# Substitutions in a minibinder against Family 453

The target is Family 453, from Thermoproteaceae, possibly a single domain of it.

Target sequence: MCVTKELLLRFYAEVNFSWRVMAHYRILATYGKPLDYYITEEPWRLYEVLEKAMGRHNAELMLRILSDWLSKNGCATTPEELKKILSNKNYWK

Starting binder: METLKEIIFKIINEASDAYLYYLDENYEKNGSDEINFEEYPEARILNEILQILHKLMEKVEEEQ

Co-folded model of the target and the binder:
Amino acid sequence: MCVTKELLLRFYAEVNFSWRVMAHYRILATYGKPLDYYITEEPWRLYEVLEKAMGRHNAELMLRILSDWLSKNGCATTPEELKKILSNKNYWK
Amino acid sequence: METLKEIIFKIINEASDAYLYYLDENYEKNGSDEINFEEYPEARILNEILQILHKLMEKVEEEQ
């Protein structure tokens, strides 16, 4: 599996500032923790966290954007595969 | 009674919903997460608003 915490953190650092601000405050309001906490500590919950904080449509949009970014950065992944990876602890150690 | 922090959160949420609308439209049309501000001038304004709201929230949190 090429999706790693380090690659997700790089995406987070490079994503559009307005998107990052939105995600930060929505997730903080919903869970009391910022998005990068989930990337580092609980990446298997990332889809759940995004869906709860911003809704299914926007979470699916995020999967498409992240999948495209990952594919351009040496980790070819479909949005469907990414959803499974970000929803299942078995992919992570 | 809502606090200043809660009011700023509400405004951030509203501005971010509008931003996401334009991000989705731009992604469908142009295949990019970088919004074309000539096509969507409202999104440029929303970017500026979100920057201002972020700075304001930082100041509010420093005072607490």
């Amino acid at each position: 599996m090429c999706v790693t915490k380090e690659l997700l953190l790089r995406f987070y650092a490079e994503v559009n500032f307005s998107w990052r601000v939105m995600a930060h405050y929505r997730i903080l309001a919903t869970y009391g923790k910022p998005l990068d906490y989930y990337i580092t500590e609980e990446p298997w919950r990332l889809y759940e966290v995004l869906e709860k904080a911003m809704g299914r449509h926007n979470a699916e949009l995020m999967l498409r954007i992240l999948s495209d970014w990952l594919s351009k950065n040496g980790c070819a992944t479909t949005p469907e595969e990414l959803k499974k990876i970000l929803s299942n602890k078995n992919y992570w150690k | 009674m809502e606090t200043l922090k809660e009011i700023i959160f509400k405004i951030i949420n509203e501005a971010s919903d509008a931003y996401l609308y334009y991000l989705d439209e731009n992604y469908e049309k142009n295949g990019s997460d970088e919004i074309n501000f000539e096509e969507y001038p409202e999104a440029r304004i929303l970017n500026e608003i979100l920057q201002i709201l972020h700075k304001l929230m930082e100041k509010v949190e420093e005072e607490q």

All structures here are predicted, and each effect comes from comparing modelled interfaces, not from measurement.

## 1. S16W

Binder S16, in helix 1, lies against target M22 and hydrogen-bonds to target R26. What does tryptophan do here?

Predicted affinity falls sharply, and no reliable complex emerges. The indole ring probably cannot fit where serine sat. The starting binder remains the template, the best design so far, on which the next candidate is built.

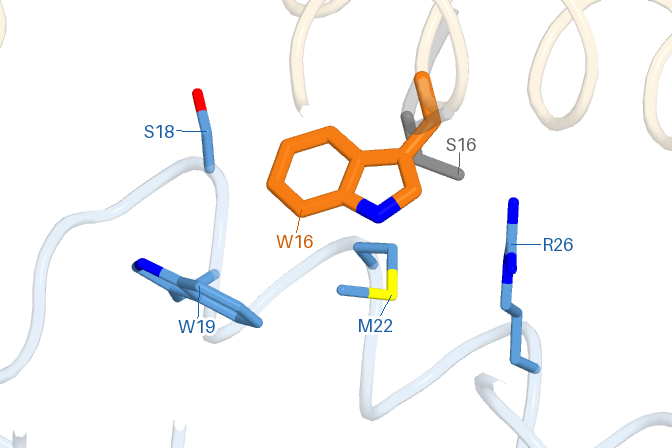
Binder S16W near target S18, W19, M22 and R26, with the old side chain gray, the new one orange and target residues blue. Dashes in these pictures mark polar contacts in a single prediction; only those that persist from model to model count as bonds in the text.

## 2. D24E/H54F

Binder D24 in helix 1 meets target H57, L61 and R64. Binder H54 in helix 2 touches target F17 and V21 and hydrogen-bonds to Y25. How do a longer acid and a nonpolar ring fare?

This candidate scores far above the template and replaces it. E24 keeps the same partners, while F54 rests on target V21, M22 and Y25, and binder Y27 gains a hydrogen bond to target D68. Phenylalanine may suit that hydrophobic patch, though either substitution could be responsible.

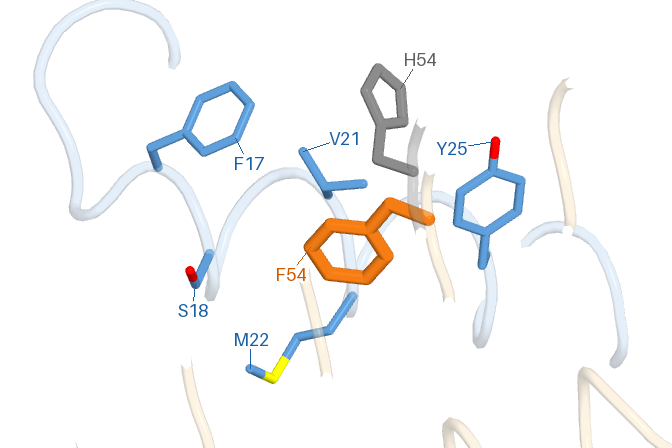
Binder H54F near target F17, V21, M22 and Y25.

## 3. I12K/L20F

In helix 1, binder I12 grazes target Y25, and binder L20 sits against target M22 and N58. What follows from lysine and phenylalanine?

The pair is computed to be strongly unfavorable. The binder cannot be placed with confidence, so contacts offer no explanation. Crowding at position 20 is one possibility.

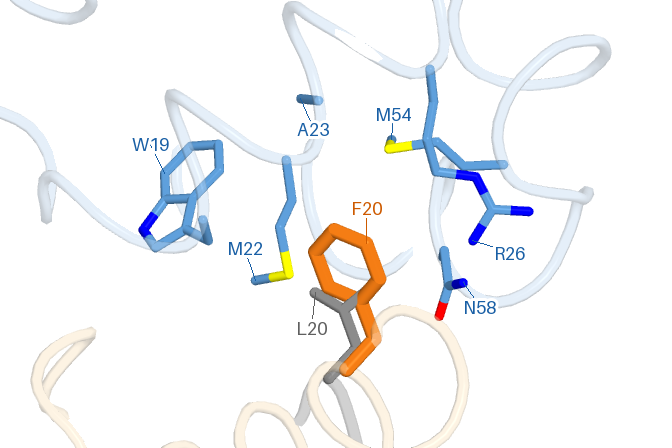
Binder L20F near target W19, M22, M54 and N58.

## 4. N13D/E61L

Binder N13 in helix 1 hydrogen-bonds to target R26, while binder E61 in helix 2 brushes target Y25 and L28. What if one gains a charge and the other loses one?

Predicted affinity decreases. D13 forms a salt bridge with target R26 and L61 settles on target Y25, but binder Y27 loses its packing against target D68. These contacts do not clearly explain the decline.

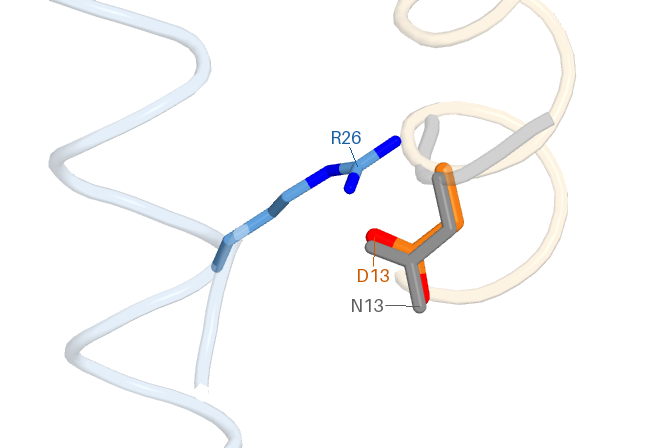
Binder N13D beside target R26.

## 5. Y19G/M57V

Binder Y19 in helix 1 hydrogen-bonds to target N16 and covers S18 and M22. Binder M57 in helix 2 leans on target Y25. How do smaller residues compare?

They score far below the template. V57 still reaches target Y25, but G19 makes no lasting contact. Removing the tyrosine is the likelier cause, and glycine may also loosen the helix.

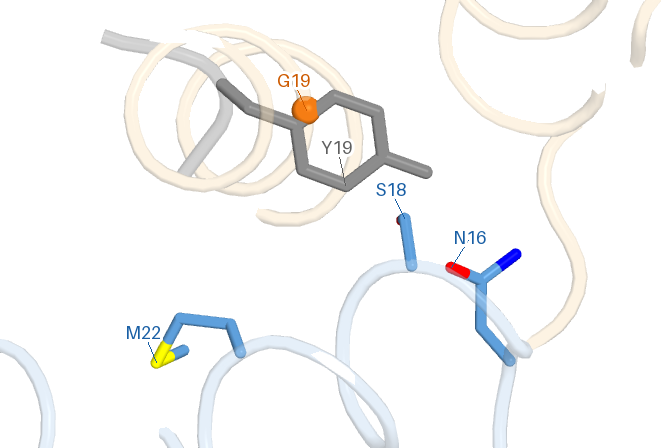
Binder Y19G near target N16, S18 and M22.

## 6. Y27L/E61V

Binder Y27 in helix 1 touches target I65 and hydrogen-bonds to D68; binder E61 skims target Y25 and L28. What happens when both become aliphatic?

Predicted affinity falls steeply. L27 only grazes target L61 and R64, and V61 hardly meets target Y25. Binder D33 also loses its hydrogen bonds to target N16. The tyrosine may help anchor this end of the interface.

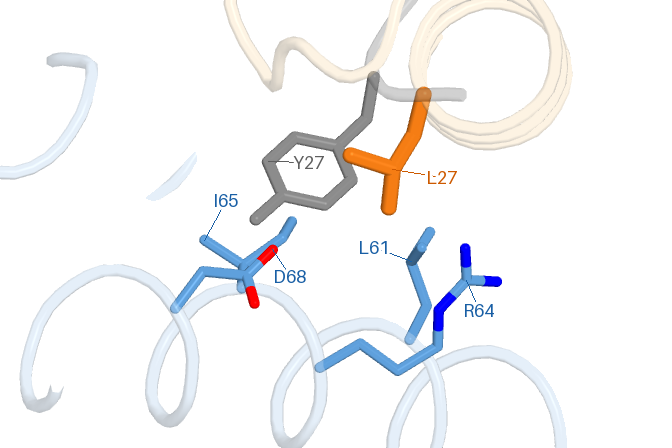
Binder Y27L near target L61, R64, I65 and D68.

## 7. F9L/Q51D

Binder F9 in helix 1 rests on target Y25 and A29, and binder Q51 in helix 2 hydrogen-bonds to target S18. What is the effect of leucine and aspartate?

The combination is predicted to be damaging. L9 retains only target Y25, and D51 has no stable partner. Aspartate may be too short to reach target S18, although this candidate cannot separate the substitutions.

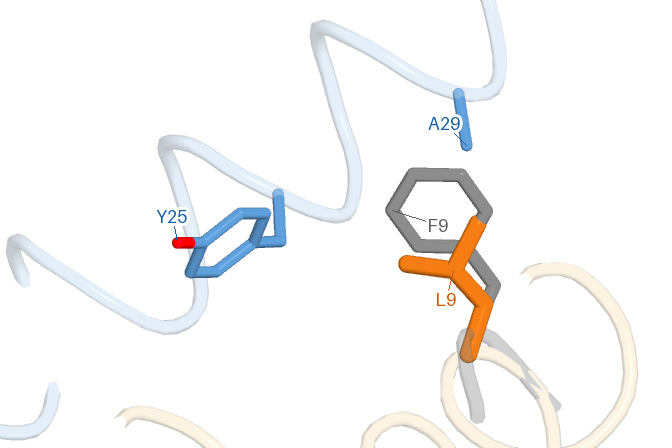
Binder F9L near target Y25 and A29.

## 8. L20W

Binder L20 contacts target M22 and N58. How does tryptophan fare in its place?

It is computed to be highly unfavorable. W20 additionally reaches target W19, R26 and M54, but binder Y19 and D33 lose packing against target N16. The bulky ring probably displaces its neighbors, so touching more residues need not mean a better fit.

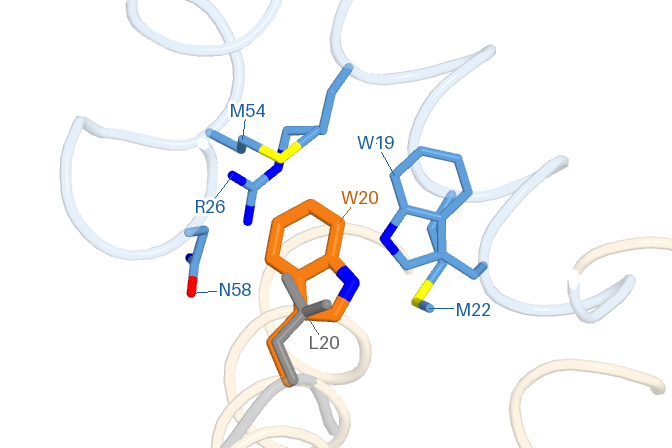
Binder L20W among target W19, M22, R26, M54 and N58.

## 9. E24D/D33G

Binder E24 touches target H57 and L61 and pairs with R64. In the binder's loop, D33 hydrogen-bonds with target N16. What comes of shortening both?

Predicted affinity decreases greatly. D24 keeps target H57 and L61 but loses the salt bridge, while G33 leaves target N16 and merely brushes I65. Shorter reach and a more flexible loop could both contribute.

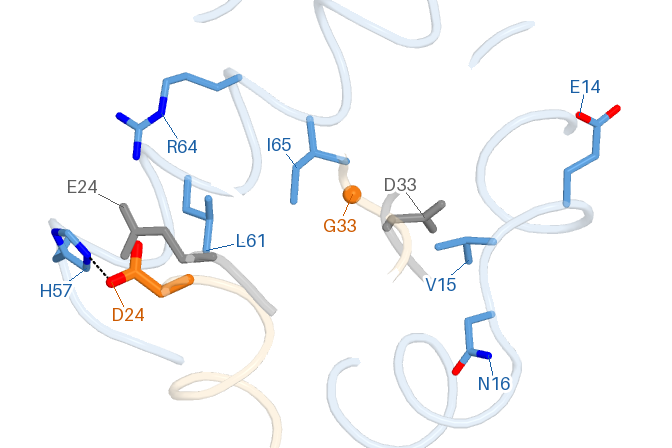
Binder E24D/D33G with target N16, H57, L61, R64 and I65.

## 10. Y19F/L20E

Binder Y19 hydrogen-bonds to target N16, and binder L20 lies on target M22 and N58. What if the first loses its hydroxyl and the second becomes acidic?

The candidate scores far below the template, with no dependable binding arrangement. Burying a charge against methionine could be costly, as could losing the hydrogen bond, but there are no contacts to check.

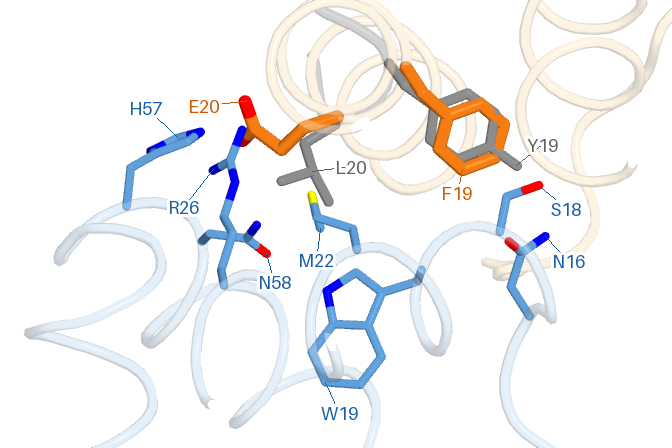
Binder Y19F/L20E with target N16, S18, M22 and N58.

## 11. Y19Q/N47T

Binder Y19 spans target N16, S18 and M22, and binder N47 in helix 2 hydrogen-bonds to target S18. How do other polar residues perform?

They are predicted to be severely damaging. Q19 hydrogen-bonds to target S18 but gives up N16 and M22, and T47 scarcely reaches the target. Binder N13 and S16 also lose hydrogen bonds to target R26. Polarity alone may not replace a broad ring.

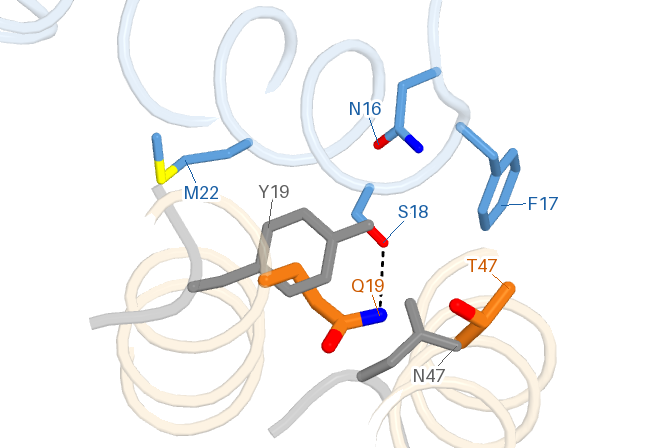
Binder Y19Q/N47T with target N16, F17, S18 and M22.

## 12. E28F

Binder E28 in helix 1 forms a salt bridge with target R64. What does an aromatic ring do there?

Predicted affinity falls by a wide margin. F28 lies against target R64, but the salt bridges from binder positions 24 and 28 both disappear. This suggests that the arginine prefers acidic partners.

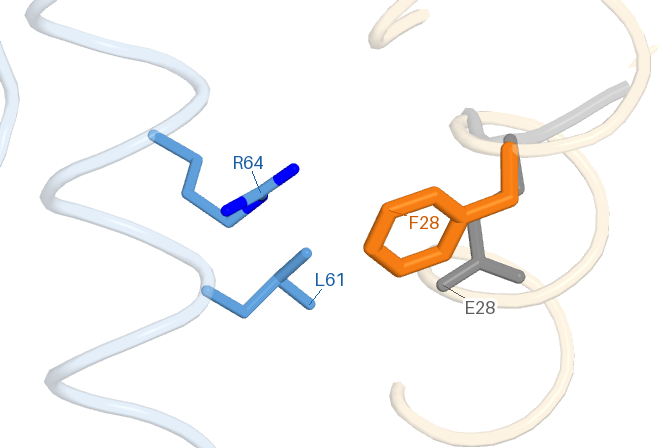
Binder E28F near target L61 and R64.

## 13. E28D/E61L

Binder E28 pairs with target R64, while binder E61 just reaches target Y25 and L28. What results from a shorter acid and a leucine?

Predicted affinity rises, and this candidate becomes the template. D28 preserves the salt bridge, and L61 packs against target Y25. Leucine plausibly suits that ring, but E61L also appeared in the unfavorable candidate 4, so it cannot be given sole credit.

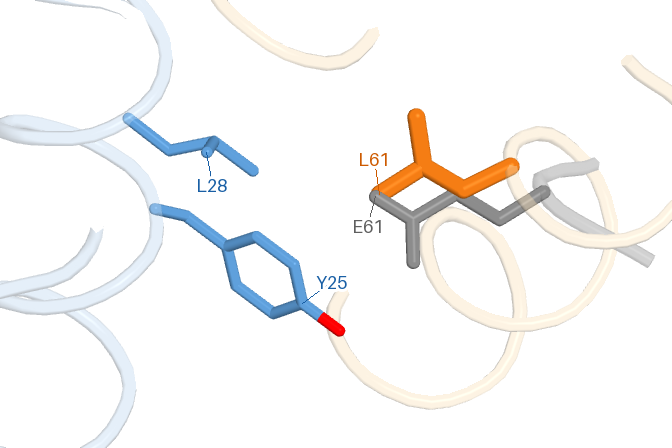
Binder E61L near target Y25 and L28.

## 14. F9L

Binder F9 still touches target Y25 and A29. What does leucine do on its own?

It is predicted to be tolerated, scoring about level with the template, which stays. L9 keeps target A29, so the ring seems dispensable. This points toward Q51D as the liability in candidate 7, though the template differed then.

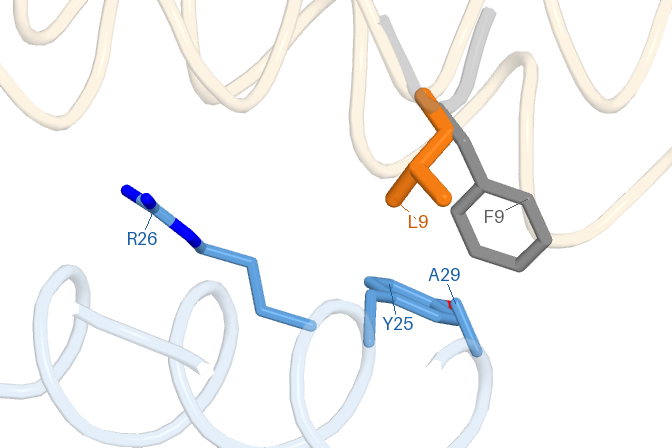
Binder F9L near target Y25, R26 and A29.

## 15. Y27K

Binder Y27 rests on target I65 and hydrogen-bonds to D68. How does a positive charge fare beside that acid?

It is computed to be very unfavorable. K27 does form a salt bridge with target D68 and touches R64 and I65, but binder Y19 and D33 lose contacts with target N16. Candidate 6 showed similar losses, suggesting that tyrosine helps position the nearby loop.

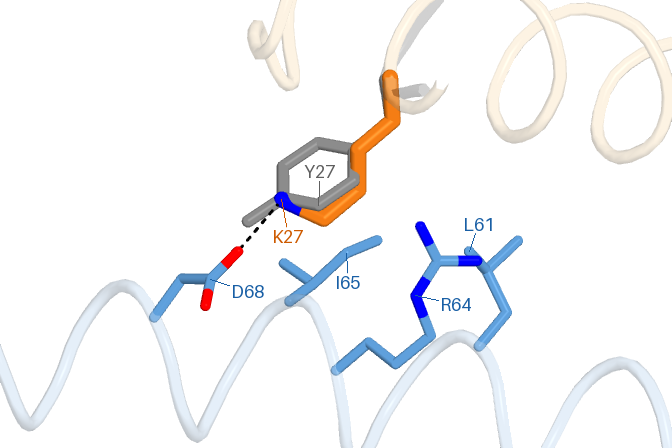
Binder Y27K near target L61, R64, I65 and D68.

## 16. Y19I/M57L

Binder Y19 engages target N16, S18 and M22, and binder M57 meets target Y25. What do branched hydrophobic residues do here?

Predicted affinity decreases sharply. L57 holds target Y25, but I19 retains only target M22, and binder N47 and Q51 lose their hydrogen bonds to target S18. Isoleucine probably supplies just part of what tyrosine offers.

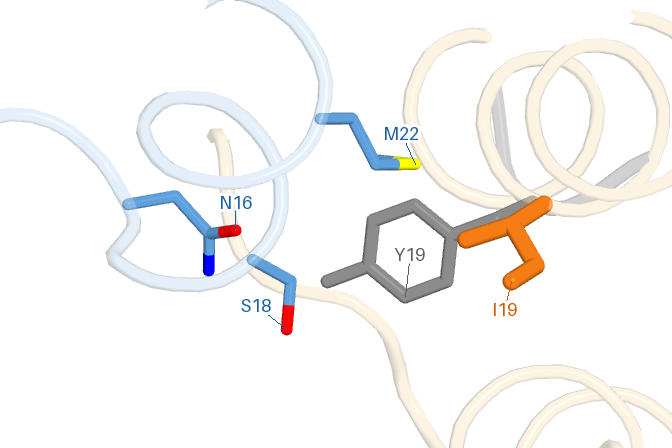
Binder Y19I near target N16, S18 and M22.

## 17. F9Q

Binder F9 lies across target Y25 and A29. What happens with a polar amide instead?

Glutamine is predicted to be advantageous and enters the template. Q9 touches the same target residues and adds no hydrogen bond to them, so contacts do not explain the gain. The position may be partly exposed to water.

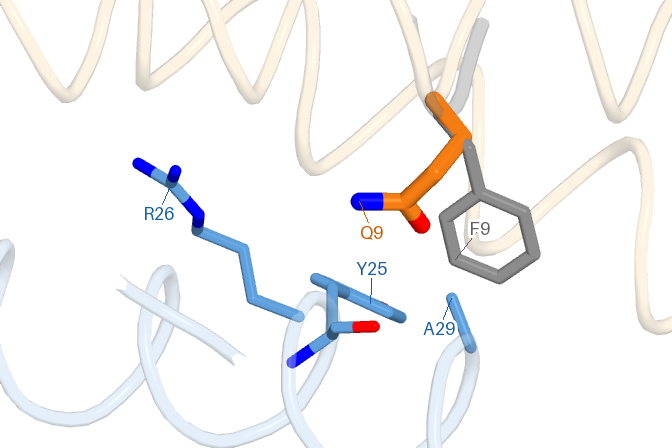
Binder F9Q near target Y25, R26 and A29.

## 18. L20F/F54H

Binder L20 touches target M22 and N58, and binder F54 covers target V21, M22 and Y25. What follows from enlarging the first and restoring histidine at the second?

The candidate scores far below the template. F20 extends to target W19, M54 and M62, and H54 regains its hydrogen bond to target Y25, while contacts with target N16 thin out. Crowding at position 20 would fit candidates 3 and 8, but losing binder F54 may matter too.

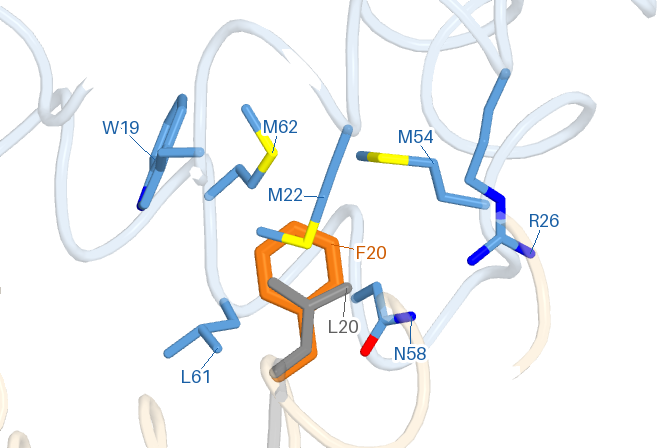
Binder L20F among target W19, M22, M54, N58 and M62.

## What the predictions favor

The best design carries F9Q/D24E/E28D/H54F/E61L. It scores far above the starting binder, and its interface is modelled with confidence.

Final binder: METLKEIIQKIINEASDAYLYYLEENYDKNGSDEINFEEYPEARILNEILQILFKLMEKVLEEQ

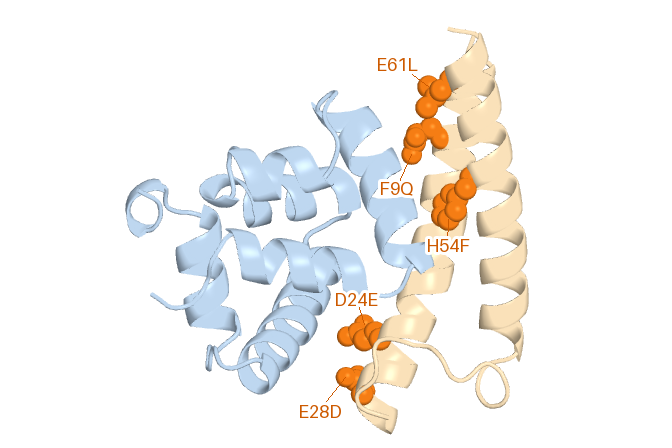
The final complex, with the target pale blue, the binder pale orange and side chains that differ from the start as orange spheres.

Around target M22, the predictions favor a close fit: a small serine at binder position 16 and leucine at 20. Binder N13, S16 and D17 supply polar partners for target R26. Tyrosine is favored at binder position 27, facing target I65 and D68, and apparently at 19, facing target N16, though 19 was only changed alongside other positions.

Target R64 is best served by acids, binder E24 and D28. Binder D33 holds target N16, while binder N47 and Q51 offer amides to target S18. The patch around target V21 and Y25 appears to suit the nonpolar binder residues F54, M57 and L61, with glutamine preferred at position 9.

The predictions argue against bulky rings at binder positions 16 and 20, against replacing either of those tyrosines, and against removing the acids facing target R64. They also discourage adding a salt bridge or a larger side chain when it disturbs contacts elsewhere.